# Fitting a minibinder to the sheet edge of spermadhesin Z13

The edge of a β-sheet poses two chemical problems: its backbone needs hydrogen-bond partners, and the mix of greasy and charged side chains around it needs a matching surface. At such a site on bovine spermadhesin Z13, a 63-residue minibinder paired its first strand with the target and laid a helix alongside. All structures and binding changes described here were predicted by computation, not observed in experiments.

Target sequence: DSTDGLLVKDKYLCGDLYGEEYGVIFPYLGLKTECLWTIKMDPLYRILLTVRDVHENCNKESLEIIEGPPESSNSRKICDTSHAEYTSCTNTMTVKYTRKPNHPAPDFFLIFRRVL

Starting binder: NDPNIVRALLPFDDKDDQEVTAKFRFDKKTGELELIKVNGDSVPEDIQDRVAERLREFFKEEQ

Predicted complex (target, then binder):
Amino acid sequence: DSTDGLLVKDKYLCGDLYGEEYGVIFPYLGLKTECLWTIKMDPLYRILLTVRDVHENCNKESLEIIEGPPESSNSRKICDTSHAEYTSCTNTMTVKYTRKPNHPAPDFFLIFRRVL
Amino acid sequence: NDPNIVRALLPFDDKDDQEVTAKFRFDKKTGELELIKVNGDSVPEDIQDRVAERLREFFKEEQ
């Protein structure tokens, strides 16, 4: 209960998604220019991530799907897609969103679900 | 464990520079959105309306 190395007080964490079977993430960031969502399931499961309505190219903002925890180097960028699906290789997936200052708020959204 | 219930997460930056996350429960059948958790102040009503509208549109397409 007090093992909270999971309490991230840094600028990157935008939500705790541990153990959720199904959910949607909306990126209303206020003044933030960077945001991380870490999705973690029980070890048996994998994560299916559906990305909707990415309308920006990668020059002004980027959406990055990271296999595993935020520090992993195994990642891919998503640019300008109305629909994409990604299945994780482990029980953990991290989504990183960044934008340049004063860029308009994003309107993409993400759907995740637990899979075997 | 209702398969028609979807959780939606909204990261929210409040006035005191705190990192805040709002959690919602959305019922796919009724199209209703319910705030179930927020760390900090309440979520502005116009943002809640936008979330609900986007979810209704998305799940309308699925059905």

Each mutant was built from, and compared with, the best design so far, called the template.

## 1. Phenylalanine in place of Leu9

In the binder's first strand, Leu9 touched target Leu17 and made backbone hydrogen bonds with Val24 and Phe26. Computed binding went up, and the mutant became the template. Phe9 kept those bonds and lay against target Tyr18 and Glu20, perhaps because a broad ring suited that surface.

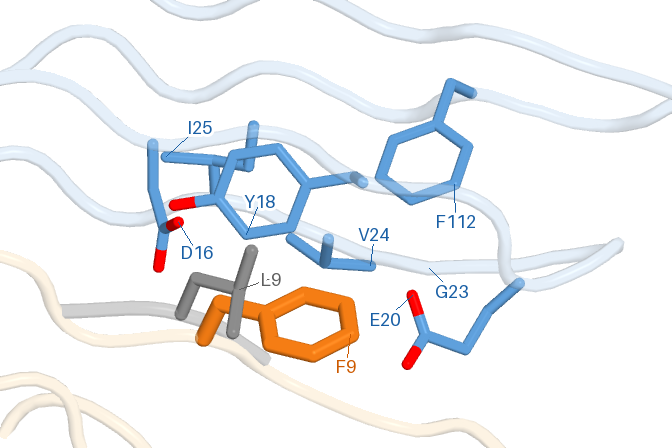
Phenylalanine (orange) in place of Leu9 (gray), with target residues in blue, including Tyr18, Glu20 and Phe112. Each close-up shows one of several predicted models, with close polar atoms joined by dashes; the text goes by what most predictions agree on, which may be fewer bonds.

## 2. Isoleucine in place of Ala8

Next door, Ala8 only grazed target Val24. The predicted effect was neutral, so alanine stayed. Ile8 reached target Val24 and Phe26, but binder Asp13 lost a salt bridge to target Lys32, possibly offsetting the added packing.

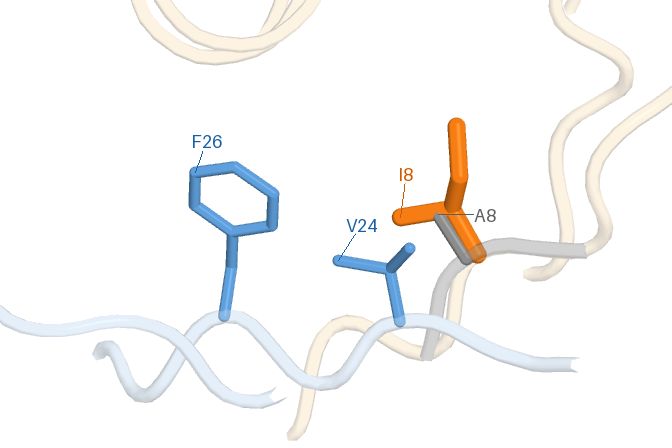
Isoleucine in place of Ala8, beside target Val24 and Phe26.

## 3. Alanine in place of Arg7, tyrosine in place of Phe58

Arg7 paired its backbone with target Val24, while Phe58, on the helix, rested against target Arg52, Phe109 and Ile111. The predicted effect was positive, and both mutations were kept. Ala7 added a backbone bond to target Tyr22, and Tyr58 retained the same neighbors. Longer strand pairing may have helped, though neither mutation was tested alone.

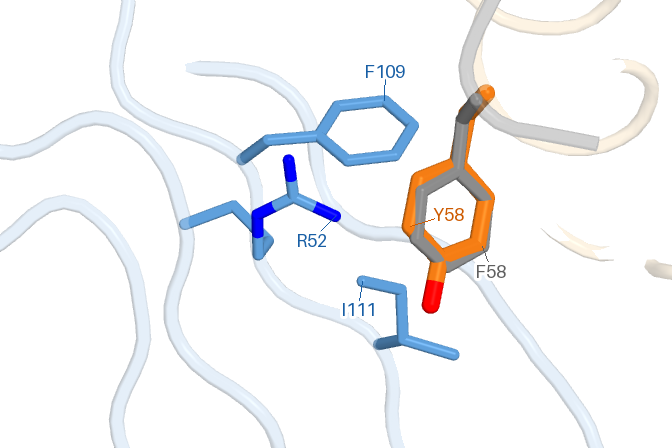
Tyrosine in place of Phe58, among target Arg52, Phe109 and Ile111.

## 4. Lysine in place of Pro11, glutamine in place of Glu45

First-strand Pro11 touched target Cys14, Tyr28 and Trp37 and shared a backbone bond with Leu29; helical Glu45 had no lasting target contact. Computed binding rose sharply, and both mutations entered the template. Lys11 left Trp37, kept the other partners and hydrogen-bonded to the backbone of target Gly15. Since Gln45 also lacked a partner, lysine's long reach and polar tip were the likelier, though unproven, cause.

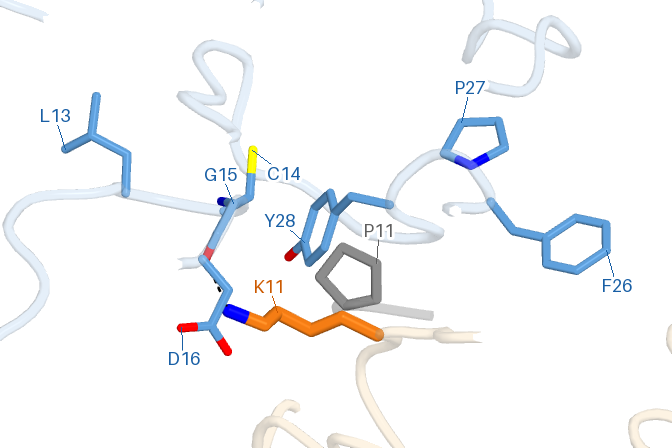
Lysine in place of Pro11, near target Cys14, Gly15 and Tyr28.

## 5. Lysine in place of Glu19, tryptophan in place of Leu55

Glu19, in the second strand, formed a salt bridge with target Lys32, and helical Leu55 covered target Val24 and Phe26. The predicted effect was strongly negative, and the mutant was dropped. It could not be placed reliably on the target. Charge repulsion, crowding by tryptophan, or both may have been responsible.

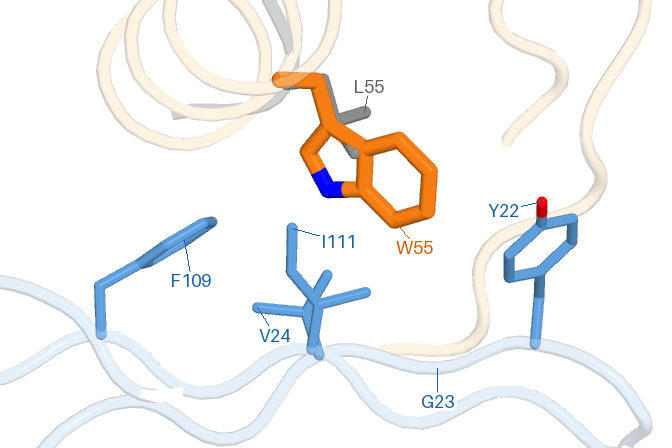
Tryptophan in place of Leu55, near target Tyr22, Val24 and Phe109, with the old binder overlaid on the new pose.

## 6. Isoleucine in place of Leu10, tryptophan in place of Phe59

Strand residue Leu10 touched target Leu29, and helix residue Phe59 met target Tyr22 and Val24. Computed binding hardly moved, so the template stood. Ile10 switched to target Phe26 and Trp59 kept the same partners, apparently an even exchange of hydrophobic contacts.

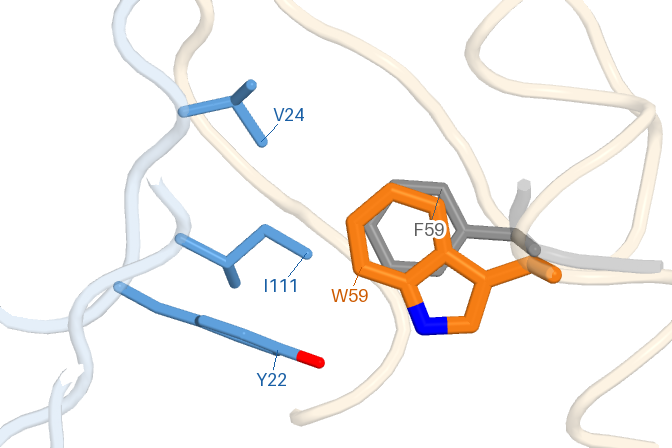
Tryptophan in place of Phe59, beside target Tyr22, Val24 and Ile111.

## 7. Leucine in place of Phe9

Phe9 by now contacted target Tyr18, Glu20 and Phe112. With leucine restored, computed binding went down, and phenylalanine was retained. Leu9 touched all of these and Ile25 too, suggesting that side-chain shape mattered more than the list of neighbors. Binder Asp13 also lost its hold on target Gly30 and Leu31.

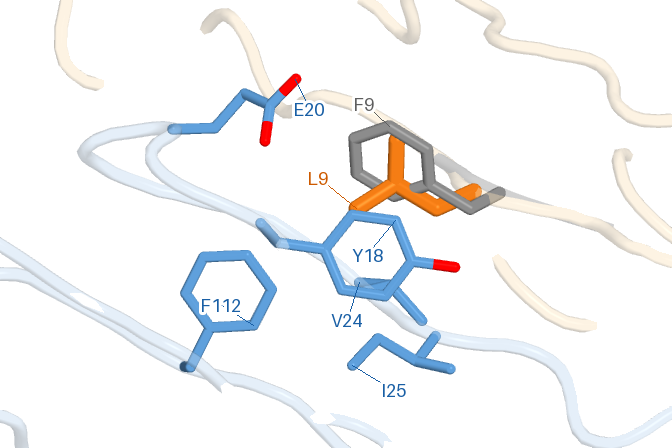
Leucine in place of Phe9, among target Tyr18, Glu20, Ile25 and Phe112.

## 8. Phenylalanine in place of Val6, isoleucine in place of Phe12

Toward opposite ends of the first strand, Val6 sat on target Tyr22 and Gly23, and Phe12 on target Leu29. Computed binding fell steeply, and neither mutation was kept. The binder shifted, leaving Phe6 on target Tyr22 and Ile12 on target Tyr28, while Ala7 lost its backbone bonds to the target. A bulky ring at position 6 may have pried the strands apart, but Ile12 could have contributed.

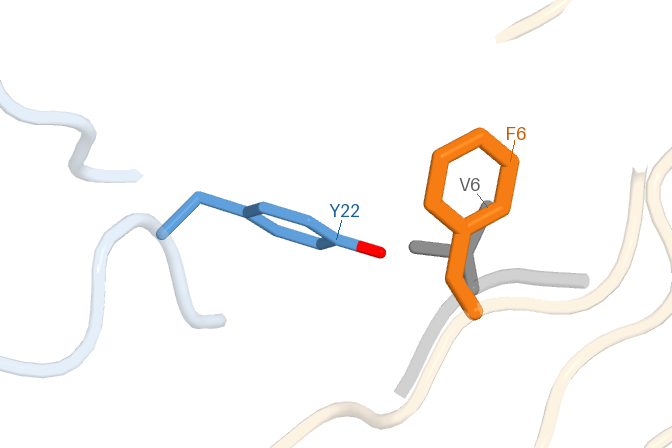
Phenylalanine in place of Val6, beside target Tyr22, with the old binder overlaid on the new pose.

## 9. Tryptophan in place of Lys11

Lys11 lay along target Cys14 and Tyr28 and bonded to the backbones of Gly15 and Leu29. The mutation had a large negative predicted effect and was discarded. Trp11 pressed against target Cys14, Ile25 and Trp37, bonding instead to the backbones of Cys14, Phe26 and Tyr28. Binder Phe9 lost target Tyr18 and Phe112, so accommodating the rigid indole probably disturbed the strand's fit.

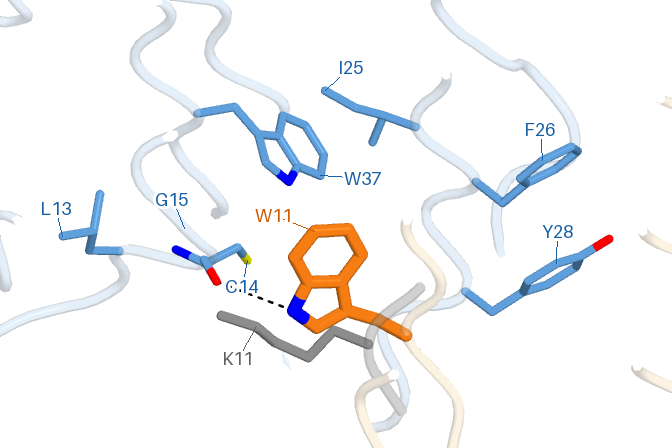
Tryptophan in place of Lys11, among target Cys14, Ile25, Tyr28 and Trp37.

## 10. Lysine in place of Arg54, phenylalanine in place of Tyr58

On the helix, Arg54 leaned on target Phe26 and Phe109, paired with Asp53 and bonded to the Asp107 backbone. Tyr58 touched target Arg52, Phe109 and Ile111. The predicted effect was negligible, leaving the template unchanged. Both replacements preserved the packing, and Lys54 formed salt bridges with both aspartates, so either pairing of a cation and a ring seemed adequate.

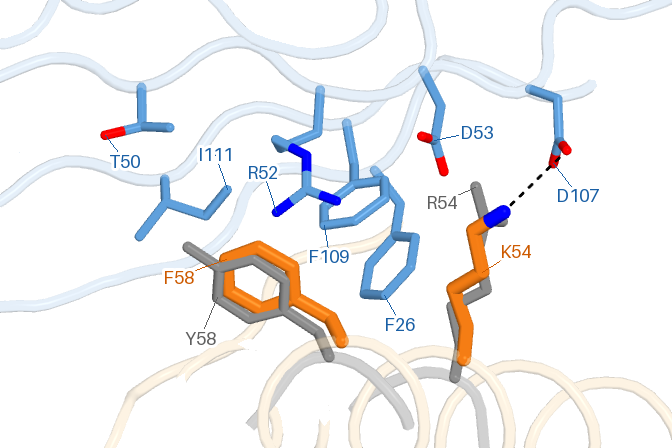
Lysine in place of Arg54 and phenylalanine in place of Tyr58, facing target Arg52, Asp53, Asp107 and Phe109.

## 11. Isoleucine in place of Leu10 and Lys28, aspartate in place of Glu53, glutamine in place of Glu62

Leu10 touched target Leu29, and loop residue Lys28 hydrogen-bonded to target Tyr22. On the helix, Glu62 brushed that tyrosine and Glu53 had no regular target partner. Computed binding went up, and all four mutations were carried forward. Ile10 settled on target Phe26 and Ile28 on target Tyr22, while neither helix replacement held a contact. Hydrophobic cover for the tyrosine ring was a plausible reason, but no mutation was isolated.

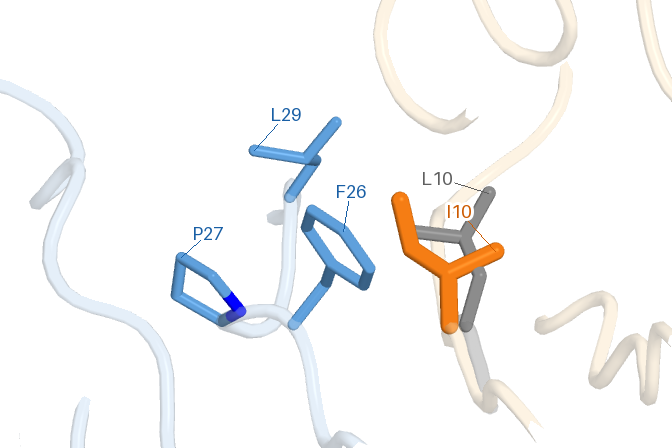
Isoleucine in place of Leu10, near target Phe26, Pro27 and Leu29.

## 12. Phenylalanine in place of Asp27, tryptophan in place of Phe59

Second-strand Asp27 made no persistent target contact, whereas Phe59 rested on target Tyr22. Computed binding stayed about level, and neither mutation was adopted. Phe27 found no partner. Trp59 added a hydrogen bond to target Tyr22 and contact with Val24, while binder Glu19 lost its salt bridge to target Lys32.

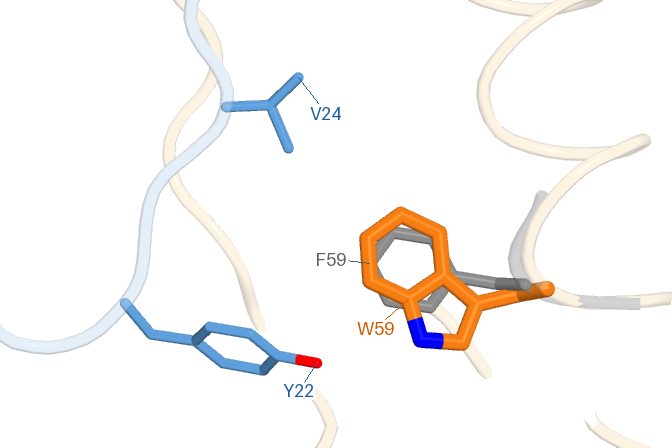
Tryptophan in place of Phe59, with target Tyr22 and Val24.

## 13. Tryptophan in place of Phe59

Phe59, still against target Tyr22, was now replaced alone. The predicted effect was again neutral, and phenylalanine remained. Trp59 made the same extra contacts, which left the lack of gain unexplained; the smaller ring may already have sufficed.

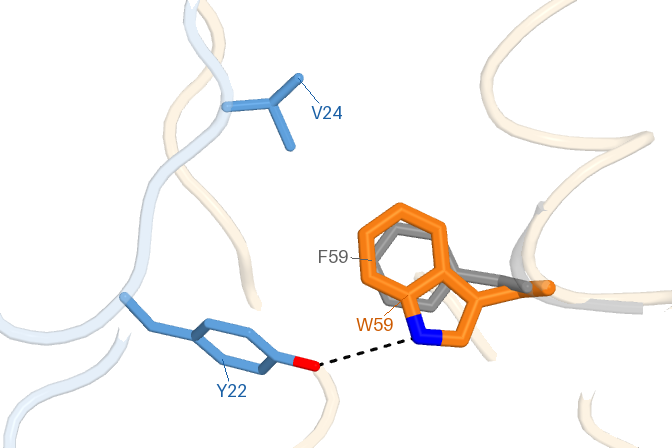
Tryptophan in place of Phe59 as a single mutation, beside target Tyr22 and Val24.

## 14. Leucine in place of Phe9, arginine in place of Glu19

Phe9 lay against target Tyr18 and Glu20, while Glu19 touched target Tyr28 and paired with Lys32. Computed binding declined, and the template was kept. Leu9 retained its position's partners and added target Phe112, Arg19 turned to target Asp10, and binder Lys11 lost its backbone bond to target Leu29. Leucine had already been unfavorable alone, so the charge reversal's share was uncertain.

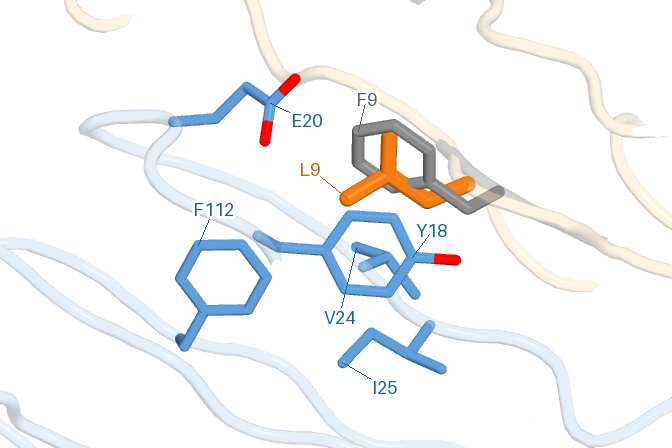
Leucine in place of Phe9, near target Tyr18, Glu20 and Phe112.

## What the target wants from a binder

Mutant 11 was the best design, with predicted binding far above that of the starting binder.

Final sequence: NDPNIVAAFIKFDDKDDQEVTAKFRFDIKTGELELIKVNGDSVPQDIQDRVADRLREYFKEQQ

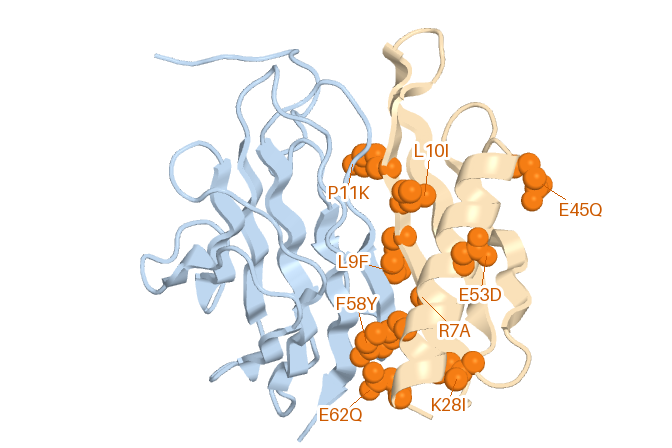
The final complex, with the target pale blue, the binder pale orange and side chains that differ from the start as orange spheres.

The predictions favored a binder strand paired with the backbone of target Tyr22, Val24, Phe26 and Leu29. Its clearest preferences were phenylalanine over leucine at position 9 and lysine over tryptophan at 11. Alanine at 7 and isoleucines at 10 and 28 were favored only within combinations.

On the helix, the favored designs set Leu55 against target Val24 and Phe26, a long cation at 54 beside target Asp53, and aromatic rings at 58 and 59. Extra bulk at 8 or 59 brought no predicted gain. The predictions also argued against large rings at 6 and 55 and a positive charge at 19, although each was tested only alongside another mutation.